User: The target is a C-type lectin domain-containing protein from Percomorphaceae, possibly just one domain of it.

Target sequence: MVKCHFDKVLILKKKTNNKNEKTKKQEICSHYAQQGWLYFNGSFYYISSITKSWQDSRDDCLQRGAVLAIISNTEEQEFIRLQQKVMWIGLTDRETEGVWKWVDETPMTASFWYSGEPNNFNGRNEDCVVINHNYDYENNWNDAACENLNFWLCEKDM

Starting minibinder, 87 residues: QPANVWIPVKPEDYTPDEQTEVASLEAQRRALSAQLGRIHQLMKQTAYDDAAYAGYQAEYARIQPQLDPLRERYRELRQRAVDRLLQ

Predicted structure:
Amino acid sequence: MVKCHFDKVLILKKKTNNKNEKTKKQEICSHYAQQGWLYFNGSFYYISSITKSWQDSRDDCLQRGAVLAIISNTEEQEFIRLQQKVMWIGLTDRETEGVWKWVDETPMTASFWYSGEPNNFNGRNEDCVVINHNYDYENNWNDAACENLNFWLCEKDM
Amino acid sequence: QPANVWIPVKPEDYTPDEQTEVASLEAQRRALSAQLGRIHQLMKQTAYDDAAYAGYQAEYARIQPQLDPLRERYRELRQRAVDRLLQ
Repeated sequence: MVKCHFDKVLILKKKTNNKNEKTKKQEICSHYAQQGWLYFNGSFYYISSITKSWQDSRDDCLQRGAVLAIISNTEEQEFIRLQQKVMWIGLTDRETEGVWKWVDETPMTASFWYSGEPNNFNGRNEDCVVINHNYDYENNWNDAACENLNFWLCEKDM
Repeated sequence: QPANVWIPVKPEDYTPDEQTEVASLEAQRRALSAQLGRIHQLMKQTAYDDAAYAGYQAEYARIQPQLDPLRERYRELRQRAVDRLLQ
């Protein structure tokens, strides 16, 4: 019953409300809530309960109509850090070594690397990125072998 | 069914006593995380069969659990603030 509070102000202010728009947003939120997704700041997030390689994690997100998470600001980074898991995110340099790109192929412009990361000394075609909750502060990304098994985080914009 | 919405919490959403405690937890968390990060980098630069590696591994294992009570207390304070925001 207490479900999706997209925006408490929006919900509470619907005195002349558009019933169709409210019903549609509630239905979308209820669907993702039933599947165990979290809602934050205009997006839904799925945290896996099992582990997979980076590639298998990316494919799982695609099958759910989502992508491995793309982190673009400090609020999103803080939200994800507070989930307290080591999780694959949608960042890799597999296409061009040393050139980090999000899975939607935009270049990385904001980053939250742990100090000294990435320290990829060359030549790993399969460098992938985890958020590592053991470094429980703002900058906690590290590069890892894409074959490692980790939990993963999917993101889908509403 | 639990609510799945992540509610942002701002500093002003804590009581003044909670703000003080959150600041103390944050400072302690940052100090421990810095130690773990330094040890992690040393381990990455050290051969597995070097005697120093086992020492780093042991120190990491000693420090890492000290984060757990800080995380748990923070979650409790945060949940109190969330509960107030949802009322």

How does this design sit?

Reply: All structures and binding outcomes here are computed, not measured. The binder's opening loop pairs backbones with target Tyr39 and rests Trp6 on a largely hydrophobic patch. Its first helix runs past target Tyr135, Tyr137 and the acidic Glu117 and Glu138, while its second reaches target Leu82, Gln84 and Lys8.

User: R29L with R78L: good idea or bad idea for binding?

Reply: Binder Arg29 touches target Tyr137, near the like-charged target Arg81; binder Arg78 has no lasting partner. Bad idea, by prediction: binding drops. The variant cannot be placed reliably, so contacts don't reveal which swap is responsible.

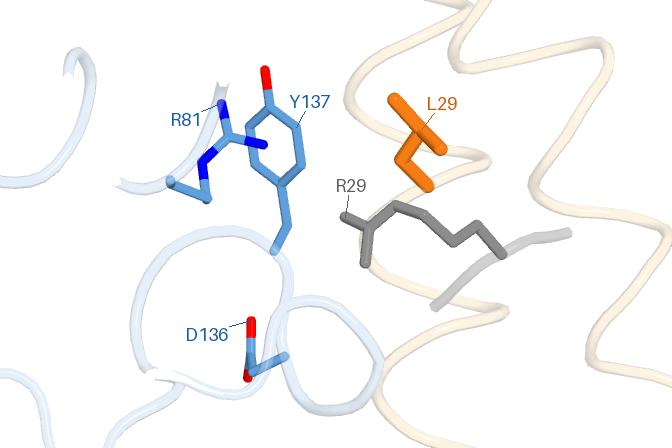
R29L, with the old side chain gray, the new one orange, and target Arg81, Asp136 and Tyr137 blue. The close-ups each come from a single predicted structure, whose polar contacts are dashed; some don't hold up in repeat predictions, and the text doesn't count them.

User: How would W6F change engagement with the target?

Reply: Binder Trp6 lies against target Phe40, Phe79, Leu82 and Gln83, and its backbone bonds to Tyr39. The swap weakens predicted engagement. No dependable pose emerges; perhaps the smaller ring covers too little of that patch.

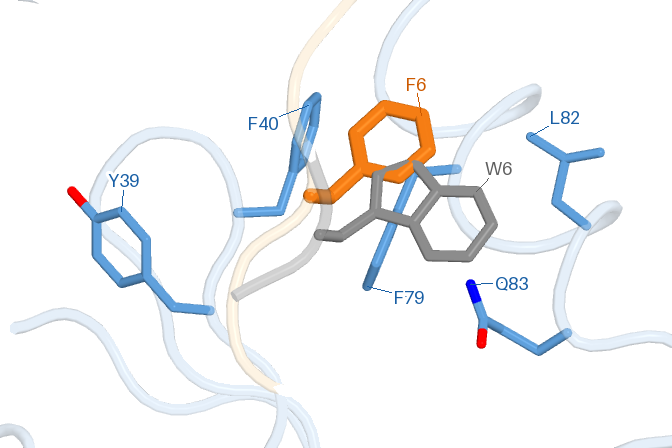
W6F beside target Tyr39, Phe40, Phe79, Leu82 and Gln83.

User: Does H40L with L86W compromise recognition?

Reply: Binder His40 touches and hydrogen-bonds to target Tyr135, and the backbone of binder Leu86 bonds to target Lys8. Yes, predicted recognition suffers badly. The binder's placement becomes uncertain. Leucine cannot make histidine's side-chain hydrogen bond, but this trial doesn't separate the swaps.

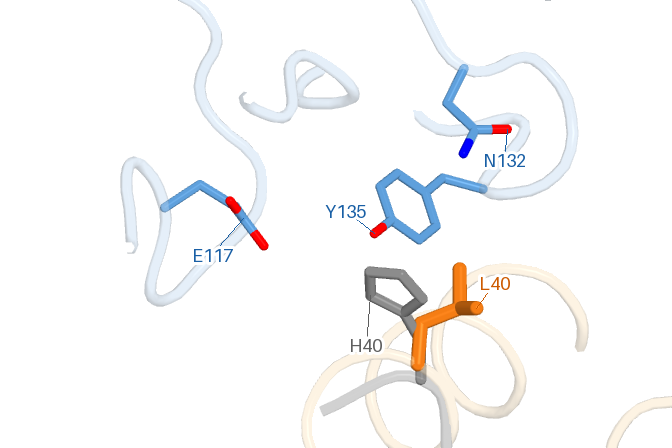
H40L near target Glu117, Asn132 and Tyr135.

User: Is the variant with A3S and L85F predicted to bind less well than the starting design?

Reply: Binder Ala3 touches target Val2, while Leu85, late in the binder's second helix, grazes target Lys8. No, it is predicted to bind better, and it becomes the baseline for further swaps. Ser3 hydrogen-bonds to target His5, and Phe85 lies against target Lys8 and Leu12, with a backbone bond to Lys8. Binder Pro2 and Asn4 also pair backbones with target Lys3. The hydroxyl, the broader ring or both may help.

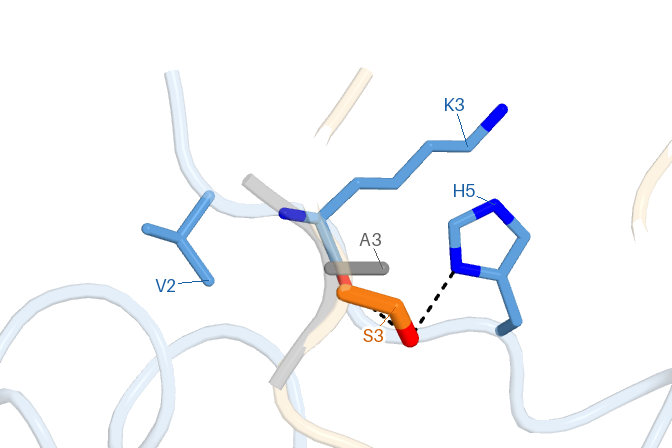
A3S beside target Val2, Lys3 and His5.

User: P2M with S3V: good idea or bad?

Reply: Binder Pro2 has that backbone bond to target Lys3, and Ser3 its bond to target His5. Bad idea; modelled binding falls. Met2 touches target Lys3, Cys4 and His5, while Val3 pairs backbones with target Cys4 and meets Phe6 and Phe44. The greasier loop seems to rearrange, giving up useful hydrogen bonds.

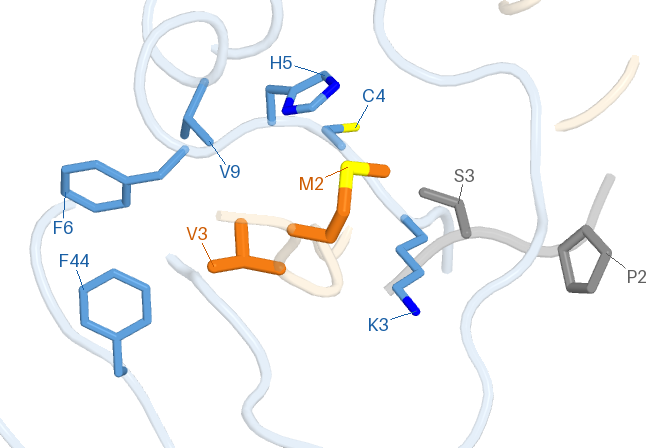
S3V and P2M near target Lys3, Cys4, His5, Phe6 and Phe44, with the old binder overlaid on the new pose.

User: How would L86W alone change engagement?

Reply: Binder Leu86 now rests against target His5 and Lys8. The swap is expected to weaken engagement. Tryptophan keeps both partners and adds a backbone bond to Lys8, but binder Ser3 loses its bond to target His5, and binder Trp6 loses target Gln83. The bulky ring may disturb the opening loop.

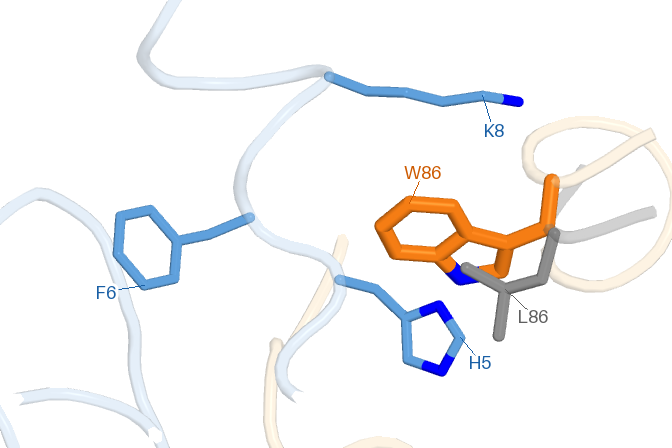
L86W beside target His5, Phe6 and Lys8.

User: Does R29M compromise recognition?

Reply: Arg29, in the binder's first helix, leans on target Tyr137. No, predicted recognition improves, and Met29 joins the baseline. It keeps that contact, while binder Lys44 gains a hydrogen bond to target Asn119. A flexible, uncharged chain plausibly suits the tyrosine ring. The earlier leucine was uncharged too, but it is branched and came with R78L.

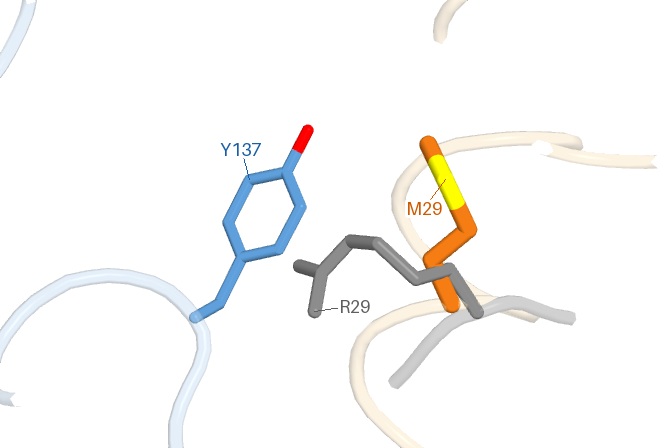
R29M beside target Tyr137.

User: Is the variant with E26R and L36A expected to bind less well than the baseline?

Reply: In the binder's first helix, Glu26 brushes target Tyr137 and Leu36 sits against target Asn134. Yes, far less well, by prediction. Arg26 forms a salt bridge with target Glu138, but Ala36 has no consistent contact. Lost packing may outweigh the new charge pair, although either swap could be at fault.

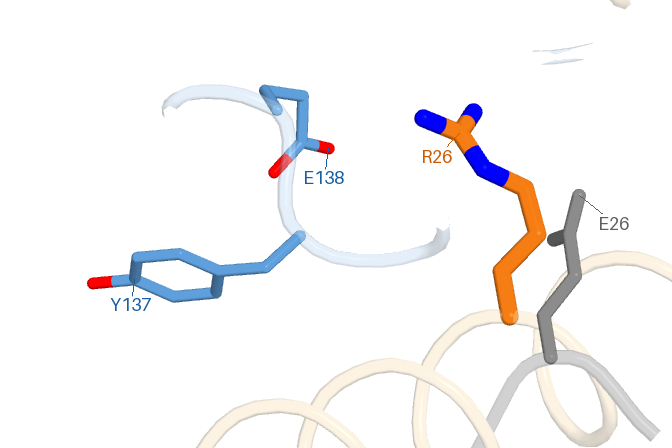
E26R near target Tyr137 and Glu138.

User: W6Y with Y48E: good idea or bad?

Reply: Binder Trp6 covers its hydrophobic patch, and Tyr48, between the binder's helices, touches and hydrogen-bonds to target Arg124. Bad idea; computed affinity drops. Tyr6 keeps tryptophan's partners except target Gln83, and Glu48 fails to hold Arg124 despite its opposite charge. Reduced aromatic surface at either position could explain it.

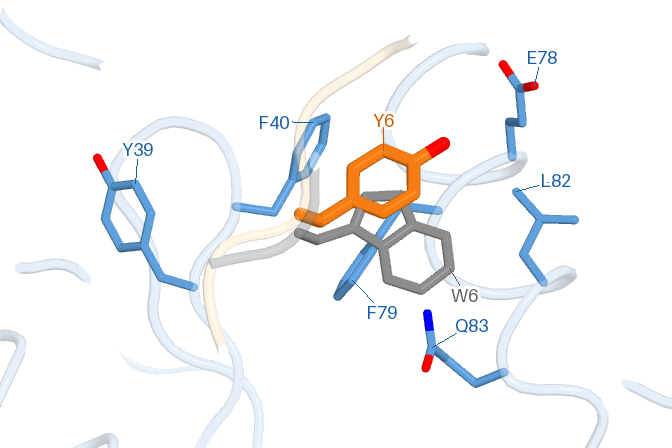
W6Y among target Tyr39, Phe40, Phe79, Leu82 and Gln83.

User: How would W6Y with L36K change engagement?

Reply: Binder Trp6 occupies the same patch, and binder Leu36 meets target Asn134. Predicted engagement weakens greatly, with no trustworthy pose. Since Tyr6 could be placed in the previous trial, lysine at 36 is a suspect, though it isn't tested alone.

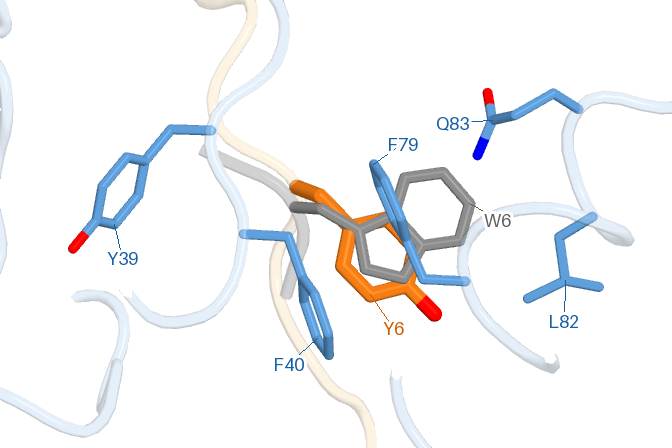
W6Y with target Tyr39, Phe40, Phe79, Leu82 and Gln83.

User: Does W6R with P8V compromise recognition?

Reply: Binder Trp6 sits against target Phe40 and its neighbours, while binder Pro8 only skims Phe40. Yes, modelled recognition is severely compromised. Where the binder sits is unclear. A charge on that hydrophobic patch is probably costly, and removing proline may loosen the loop.

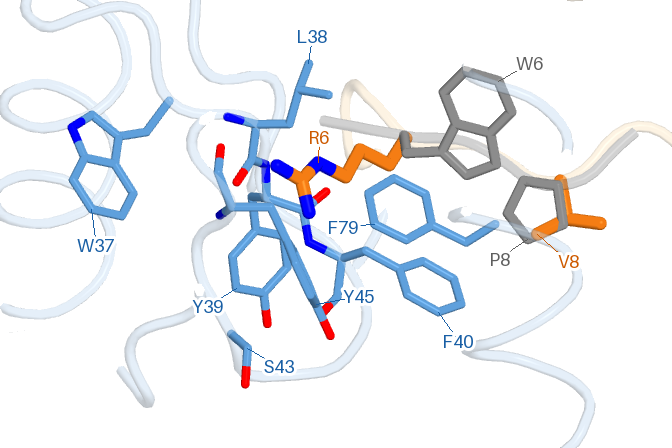
W6R and P8V near target Trp37, Tyr39, Phe40 and Phe79, with the variant overlaid on the earlier design's pose.

User: Is the variant with R71Q and Y74F predicted to bind less well than the baseline?

Reply: In the binder's second helix, Arg71 touches target Gln84 and His133 and hydrogen-bonds to His133 and Asn134; binder Tyr74 meets target Leu82. No, it is predicted to bind better, so both swaps enter the baseline. Gln71 keeps the Gln84 contact and His133 bond, and Phe74 stays on Leu82. No new contact explains the gain. A neutral amide may be easier to bury, or a plain ring may suit the leucine better.

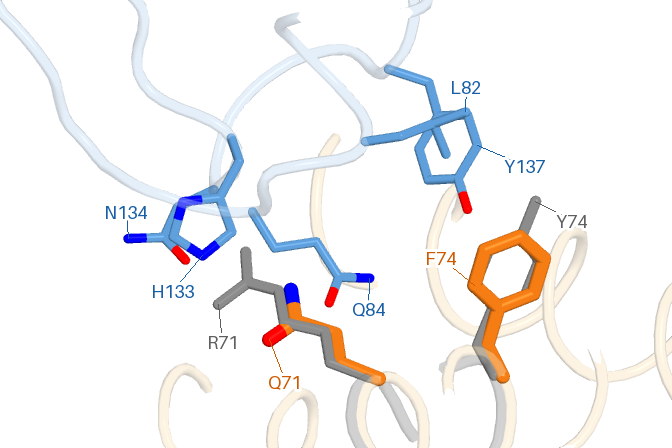
R71Q and Y74F near target Leu82, Gln84, His133 and Asn134.

User: Q71D: good idea or bad?

Reply: Binder Gln71 spans target Gln84 and His133. Bad idea; expected binding drops steeply. Asp71 touches and hydrogen-bonds to Gln84 but loses His133, and packing slips elsewhere. Aspartate may be too short, and its charge may be unwelcome here.

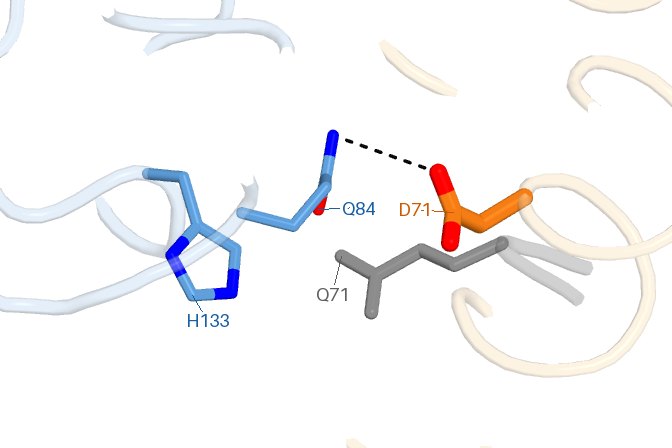
Q71D beside target Gln84 and His133.

User: How would R30Y change engagement?

Reply: Arg30, in the binder's first helix, lies along target Tyr137 and forms a salt bridge with Glu138. The swap weakens computed engagement. Tyr30 keeps the ring contact without the bridge, and binder Met29 loses touch with Tyr137. The missing charge pair is a likely cause.

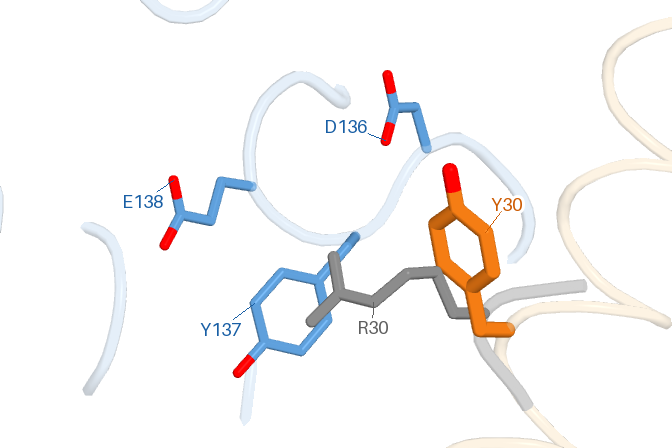
R30Y near target Asp136, Tyr137 and Glu138.

User: Does L86M compromise recognition?

Reply: Binder Leu86 contacts target His5 and Lys8. No, predicted recognition is essentially unaffected, and the baseline keeps leucine. Met86 retains both partners and adds a backbone bond to Lys8. Tryptophan made that bond too, so moderate size seems to matter more.

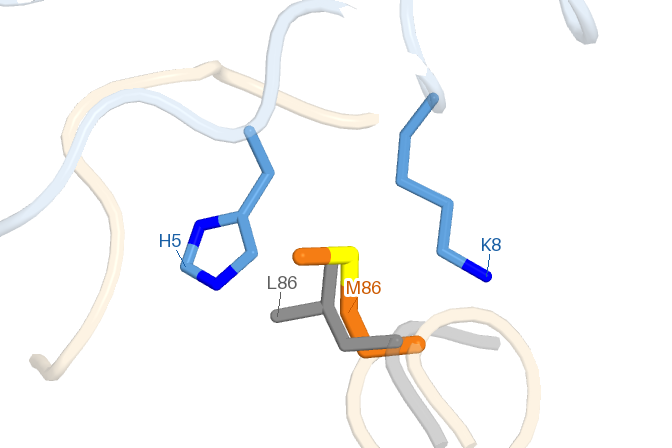
L86M beside target His5 and Lys8.

User: Which design is best overall?

Reply: The one carrying A3S, R29M, R71Q, Y74F and L85F. It is predicted to bind far better than the start, and its interface is modelled with confidence.

Final sequence: QPSNVWIPVKPEDYTPDEQTEVASLEAQMRALSAQLGRIHQLMKQTAYDDAAYAGYQAEYARIQPQLDPLQERFRELRQRAVDRFLQ

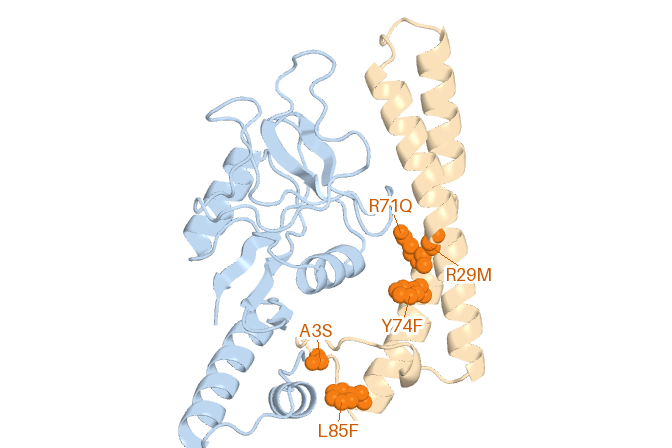
The final complex, with the target pale blue, the binder pale orange, and side chains that differ from the start as orange spheres.

User: What does this target want from a binder?

Reply: The predictions favor an opening loop that pairs backbones with target Lys3 and Tyr39, with tryptophan at binder position 6 covering the hydrophobic patch.

Along the binder's first helix, they favor flexible, nonpolar Met29 against target Tyr137 and positive Arg30 beside target Glu138. The best design also keeps Leu36 against target Asn134, His40 bonded to target Tyr135, and Lys44 among target Glu117, Glu126 and Asp143.

On the binder's second helix, they favor neutral, polar Gln71 reaching target His133, aromatic Phe74 and Phe85 against target leucines, and a medium-sized hydrophobic residue at 86. The gains from Gln71 with Phe74, and from the loop's Ser3 with Phe85, are seen only as pairs.

They argue against phenylalanine at binder position 6, tyrosine at 30, aspartate at 71 and tryptophan at 86. Other replacements of Trp6, and those of Leu36 or His40, also look risky, though that evidence comes from combined swaps.